# Side-chain changes in a minibinder against a GNAT family N-acetyltransferase

The target was a GNAT family N-acetyltransferase from Micrococcales.

Target sequence: MTVLRLATYQHEDQEGFARLVEDVHSEFGFSYDAELDADLDDPESHYPFILLVKCGTSVVGSAALTEPRDGSTTLKRMYLRPSLRSLGWGRRLLDGVTERAVEYGCEQIRLDTTTRQAGARRLYERNGFTLVSRDRDTLFYSKDIGPLNAVAPEG

Starting binder sequence: MKLTKKERKEILSEEFDKKFDKLTQEQKDRAIDAIAESMKKGIKFESPEEQFDFKMKILKKIKEADQ

The predicted pose of the binder on its target:
Amino acid sequence: MTVLRLATYQHEDQEGFARLVEDVHSEFGFSYDAELDADLDDPESHYPFILLVKCGTSVVGSAALTEPRDGSTTLKRMYLRPSLRSLGWGRRLLDGVTERAVEYGCEQIRLDTTTRQAGARRLYERNGFTLVSRDRDTLFYSKDIGPLNAVAPEG
Amino acid sequence: MKLTKKERKEILSEEFDKKFDKLTQEQKDRAIDAIAESMKKGIKFESPEEQFDFKMKILKKIKEADQ
């Protein structure tokens, strides 16, 4: 039995979600920025769907989807506490947001990441995302998804 | 209706969460890290109860280390 679970964001999770993001950003030397991180103050108004990894009331992982547009949604705020990496939780988060994107009727999920995040790049590429463009240090990925669960399970 | 293995896991998870949530944030972080390291070592349990007891020992050691 794991002490960790997937859970949909609730209002009471705001403080824990913001703390997770700040802790992960601190790992990479990023500081809170009131403009770039305004979504952390009110995540429910910025994302129609936020999936969390929780231990008790603590938020230890996240993935959010933006409002669908033109058959596409964007994955944002994909974070895991460092100690939980390589335990399959990244894939579980991606699977969960993919299921929700399919339920929304999306045909595609997009994301961007930096060239410096090799672990995240490997995770996305192993889970069906392909590199579609690059702008300086920013890599843009996409994954084609269907309206139903057509993805075969990996054994 | 009898409790399934899944239902017992859920009950034990709720009990763990109650104890875990009483920790300080620093203690919660250390507990999560310790449990994660155990999972990476591939420690296996014969039952949900054995796993619960193991994780509760981690919480106890962390509290005792801080007095």

All structures and shifts in binding were predicted by computation, and none was confirmed by measurement.

## Trial 1: D29E and Q51V

The starting design was the first reference. Its D29, on helix 2, formed a salt bridge with target R81 close to target D23, while Q51, on helix 3, grazed target T2. Once D29E and Q51V were introduced, the predicted interaction weakened sharply, and both were discarded. No reliable bound structure emerged. The longer glutamate may have fitted poorly beside R81, but neither change was isolated.

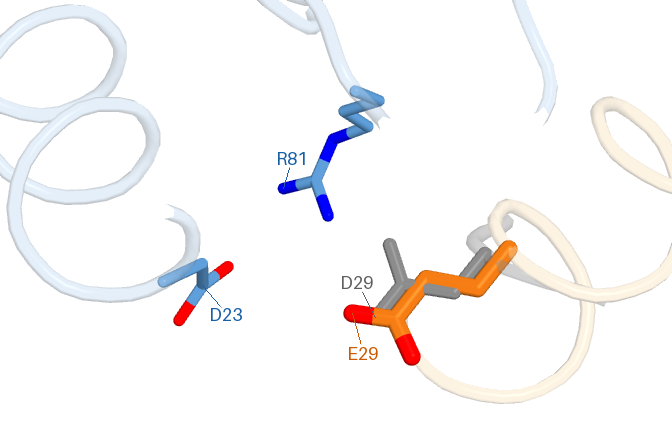
D29E, with the old side chain in gray, the new one in orange, and target D23 and R81 in blue. The close-ups each come from a single predicted structure, whose polar contacts are dashed; a bond that most other predictions lack is treated as absent in the text.

## Trial 2: Q51W

Binder Q51, at the edge of target T2, was next changed alone. Q51W rendered the binder neither more nor less potent in the prediction and was not kept. The tryptophan lay against T2 and hydrogen-bonded to it, so added contact here appeared to be worth little.

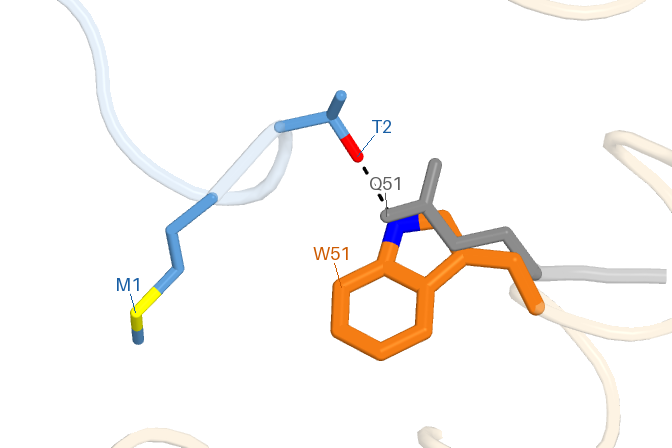
Q51W beside target M1 and T2.

## Trial 3: F20Y

On binder helix 1, F20 rested against target C55 and S58. Introducing F20Y brought an improvement in predicted binding, and this design became the reference. Tyrosine preserved both contacts and added a hydrogen bond to S58. The gain probably came from supplying the serine with a polar partner while retaining the aromatic ring.

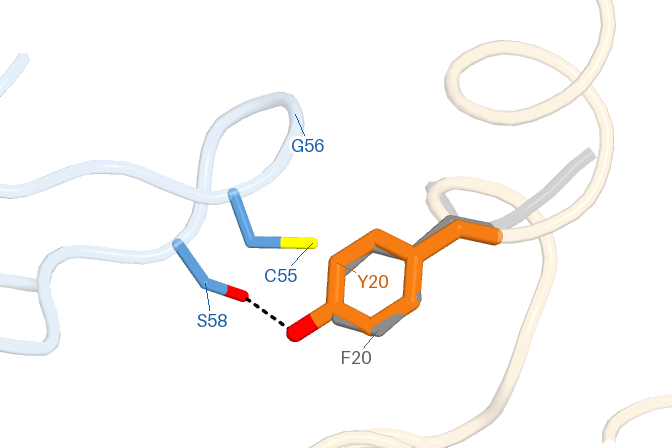
F20Y with target C55, G56 and S58.

## Trial 4: K40R

Binder K40, on helix 2, hydrogen-bonded to the backbone of target S83 and touched target L87. K40R was predicted to make the binder neither tighter nor looser, so lysine stayed. Arginine kept these contacts and also bonded to the backbone of target R85. Elsewhere, binder I32 reached target V60, but binder Q51 and K55 lost hydrogen bonds to target T2, so gains and losses may have cancelled.

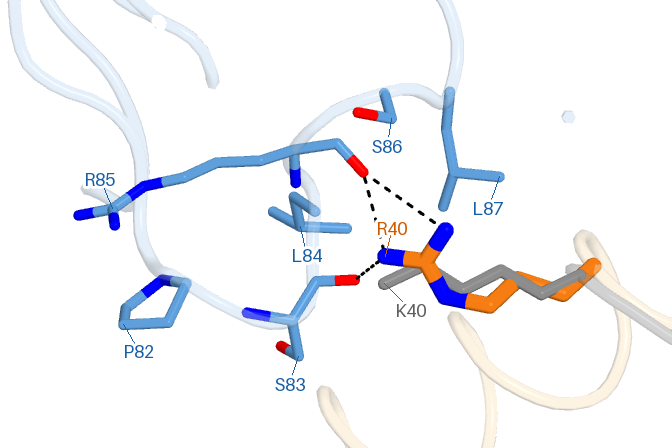
K40R alongside target residues P82 to L87.

## Trial 5: D21Y

On binder helix 1, D21 sat against the target loop at G56 and T57, hydrogen-bonding to both the backbone and side chain of T57. The calculations indicated that D21Y strongly disfavored complex formation, and it was rejected. The binder could no longer be placed with confidence. A bulky ring probably could not reproduce the close hydrogen bonds of the short aspartate.

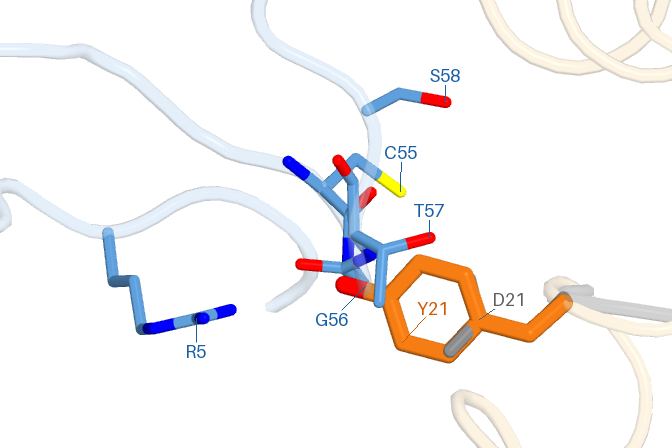
D21Y laid onto the earlier design's pose, with target R5 and C55 to S58.

## Trial 6: Q51A

In the reference, binder Q51 touched target T2 and hydrogen-bonded to it. Once Q51A was introduced, the modelled interaction strengthened, and the change joined F20Y in the reference. Alanine made no persistent target contact, so the contacts did not explain the gain. Its preference for helices may have helped to stabilize helix 3.

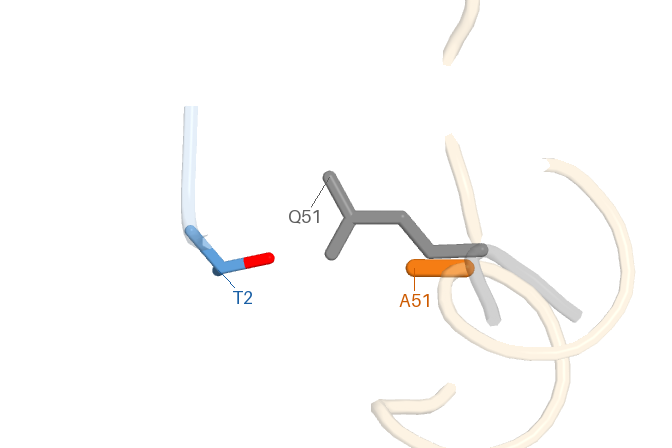
Q51A near target T2.

## Trial 7: A36L

The methyl group of binder A36, on helix 2, lay against target S83. A36L rendered the binder far less potent in the calculations and was dropped. The bound arrangement became uncertain. Helix 2 probably approached the target too closely here to accommodate leucine.

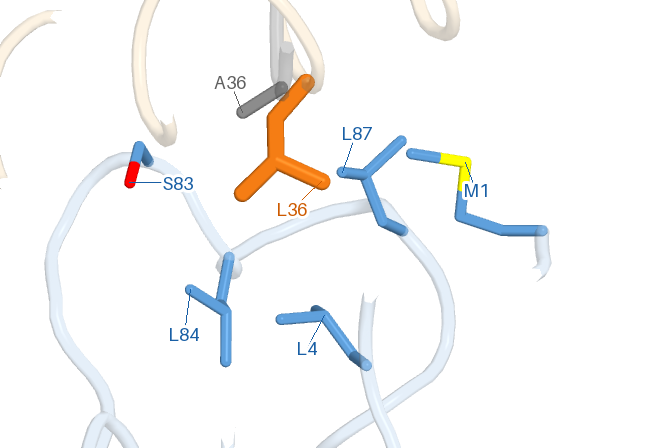
A36L among target M1, L4, S83, L84 and L87.

## Trial 8: F16W and D33K

Binder F16, on helix 1, contacted target V3, while D33, on helix 2, formed a salt bridge with target R81 and a hydrogen bond with target S83. Introducing F16W and D33K gave a steep decline in predicted binding, and neither was retained. No dependable model of the complex resulted. Lysine may have repelled R81, or tryptophan may have crowded V3, but the two effects could not be separated.

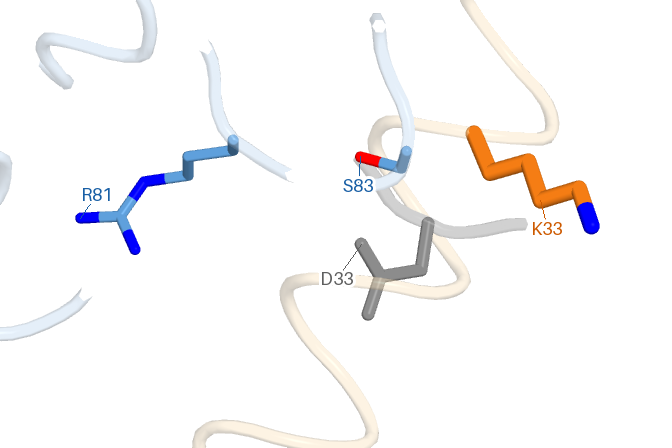
D33K with target R81 and S83.

## Trial 9: D29Q

In the reference, binder D29 formed salt bridges with target R19 and R81 and a backbone hydrogen bond with R81, although it lay near the acidic target D23. D29Q was predicted to make a much looser binder, so aspartate remained. The variant had no well-defined placement. Attraction to the arginines apparently mattered more than any repulsion from D23. Glutamine is also longer than aspartate, as was the glutamate of trial 1, so length may have contributed.

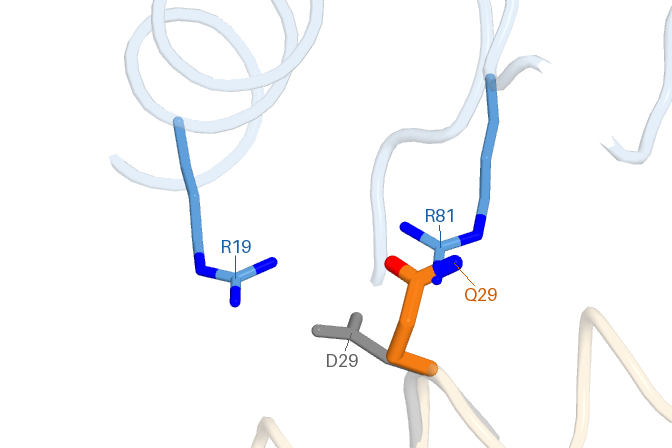
D29Q superimposed on the earlier design's pose, with target R19 and R81.

## Trial 10: Q25K

Binder Q25, on helix 2, leaned against target R19. According to the calculations, Q25K disfavored complex formation, and it was set aside. Lysine gained a salt bridge with target D23 but stayed against the like-charged R19. These opposing contacts did not by themselves explain the loss.

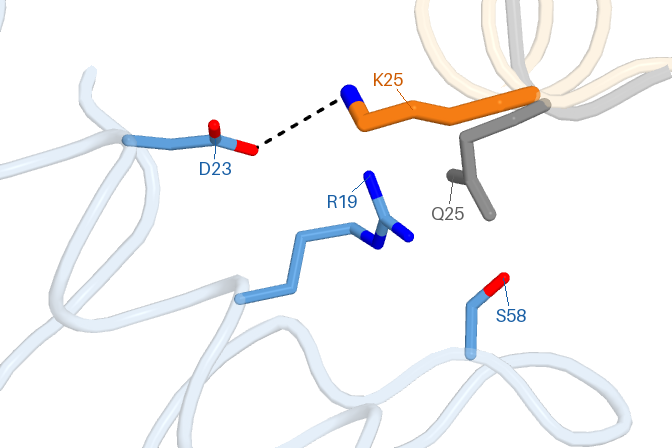
Q25K with target R19, D23 and S58.

## Trial 11: Q25R and K55Y

Binder Q25 still touched target R19, while K55, on helix 3, hydrogen-bonded to target T2 and contacted target V3. Once Q25R and K55Y were introduced, the computed interaction strengthened, and both entered the reference.

R25 lay against R19 despite their shared charge, and Y55 covered target M1 and V3. Binder K9 and F16 gained contact with M1 as binder I35 and M39 lost it. Binder S13 also bonded to the T2 backbone, and binder D29 was no longer close to target D23. Better packing around the target's N-terminus was a plausible cause, although neither change was tested alone.

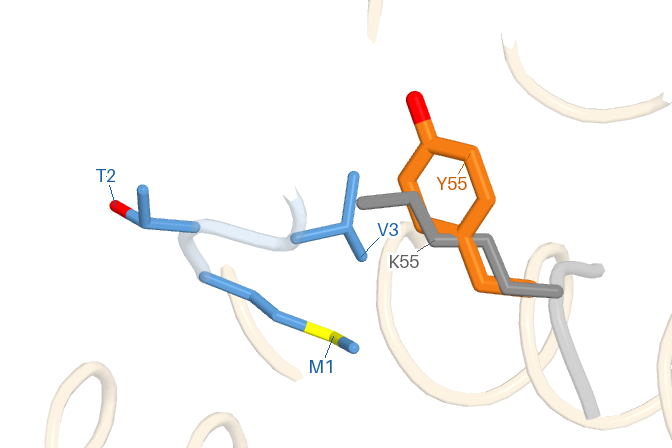
K55Y beside target M1, T2 and V3.

## Trial 12: D21N

Binder D21 continued to touch target G56 and hydrogen-bond to target T57. D21N left the predicted potency about the same and was not adopted. Asparagine preserved the bonds to T57, although the G56 contact lapsed, as did that between binder I32 and target L84. Together with D21Y, this suggested that compact shape and hydrogen bonding mattered more here than charge.

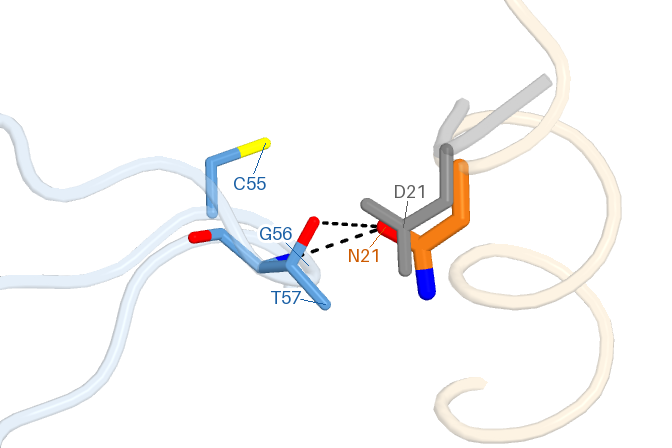
D21N with target C55, G56 and T57.

## Trial 13: Y55F

The ring of binder Y55 rested on target M1 and V3. Introducing Y55F produced no appreciable shift in modelled binding, and tyrosine stayed. Phenylalanine contacted the same nonpolar residues, which implied that the ring provided the packing and the hydroxyl was dispensable.

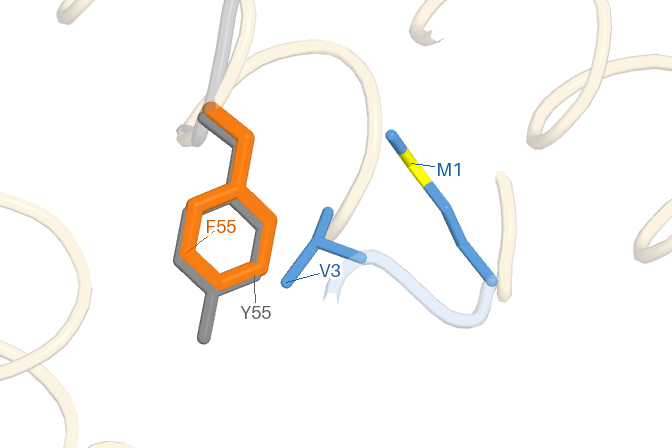
Y55F against target M1 and V3.

## Trial 14: D21N and R25D

Binder D21 engaged target G56 and T57, and binder R25 lay along target R19. D21N with R25D was predicted to give neither a tighter nor a looser binder, so the reference stood. N21 maintained the loop contacts, whereas D25 scarcely reached R19 and formed no salt bridge. Because D21N alone had been neutral, the charge reversal at position 25 appeared to matter little.

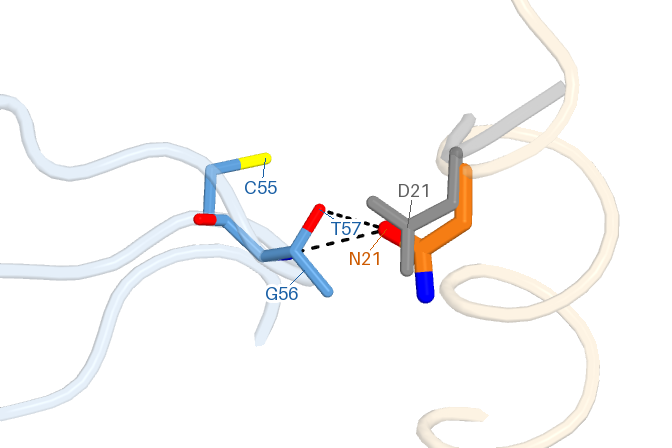
D21N next to target residues C55 to T57.

## Trial 15: L12I and R30S

Binder L12, on helix 1, only brushed target M1, and binder R30, on helix 2, had no lasting target contact. The calculations indicated that L12I with R30S disfavored complex formation, and the pair was discarded.

I12 settled against M1, while S30 stayed out of contact. Binder F16 traded target M1 for C55, binder S13 lost its bond to target T2, and binder I32 lost target R81. Binder I35 and A51 gained target V3 and M1, respectively. This rearrangement may have been costly, but it could not be assigned to either change.

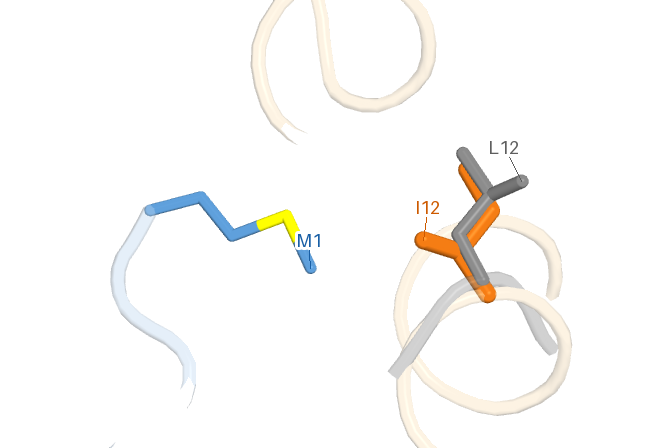
L12I near target M1.

## Trial 16: K9R and R25A

Binder K9, on helix 1, touched target M1, and binder R25 touched target R19. Once K9R and R25A were introduced, the predicted interaction persisted essentially unaltered, and neither was carried forward. R9 kept the M1 contact, while A25 hardly met R19. Unless the changes offset each other, the arginine at position 25 again seemed unnecessary.

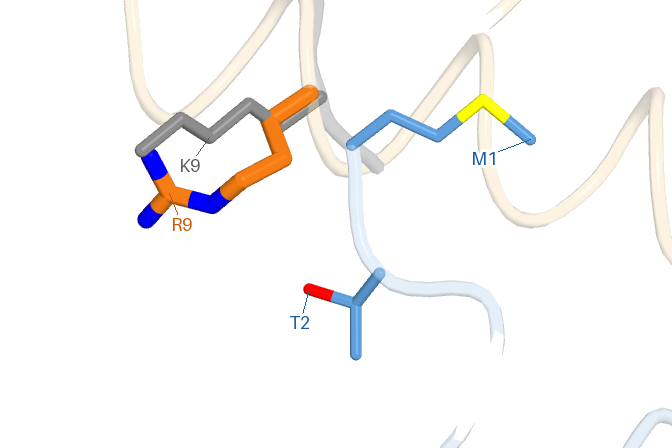
K9R with target M1 and T2.

## Trial 17: A36V and P48L

Binder A36 abutted target S83, while binder P48, on helix 3, made only glancing contact with target M1. A36V with P48L rendered the binder far less potent in the prediction, and both were rejected. No trustworthy bound structure was obtained. Crowding by the branched valine would agree with A36L, although replacing the proline could also have disturbed helix 3.

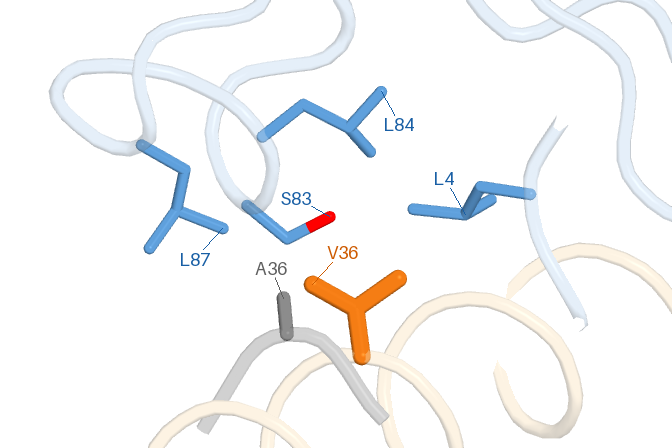
A36V among target L4, S83, L84 and L87.

## The design carrying F20Y, Q25R, Q51A and K55Y

The best design was the reference established in trial 11, which was predicted to bind far better than the starting design and had a confidently modelled interface.

Final binder sequence: MKLTKKERKEILSEEFDKKYDKLTREQKDRAIDAIAESMKKGIKFESPEEAFDFYMKILKKIKEADQ

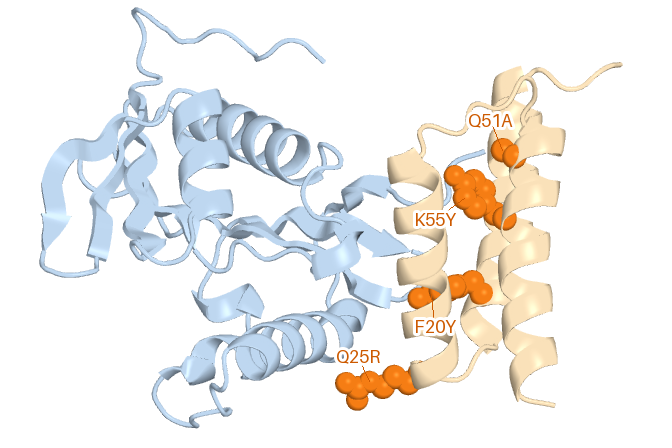
The final complex, with the target in pale blue, the binder in pale orange, and side chains that differ from the start as orange spheres.

The predictions favored a binder that engaged three regions of the target. At target C55 to S58, they favored a hydrogen-bonding aromatic residue, tyrosine, at binder position 20 and a short polar one, aspartate or asparagine, at 21. Nearby, binder D17 paired with target R5. At target R81 to L87, the favored design held aspartates at 29 and 33 against R81, nonpolar I32 against L84, a small alanine at 36, and lysine at 40 bonded to the S83 backbone, where arginine served equally. At target M1 to V3, it presented aromatic rings at 16 and 55, with tyrosine and phenylalanine equivalent at 55. Alanine was preferred to glutamine at binder position 51 despite making less contact.

The changes to avoid, according to the predictions, were bulky side chains at binder positions 21 and 36, glutamine at 29, and lysine at the otherwise tolerant position 25. D29E with Q51V, F16W with D33K, L12I with R30S, and A36V with P48L were also disfavored, although that evidence applied only to the pairs.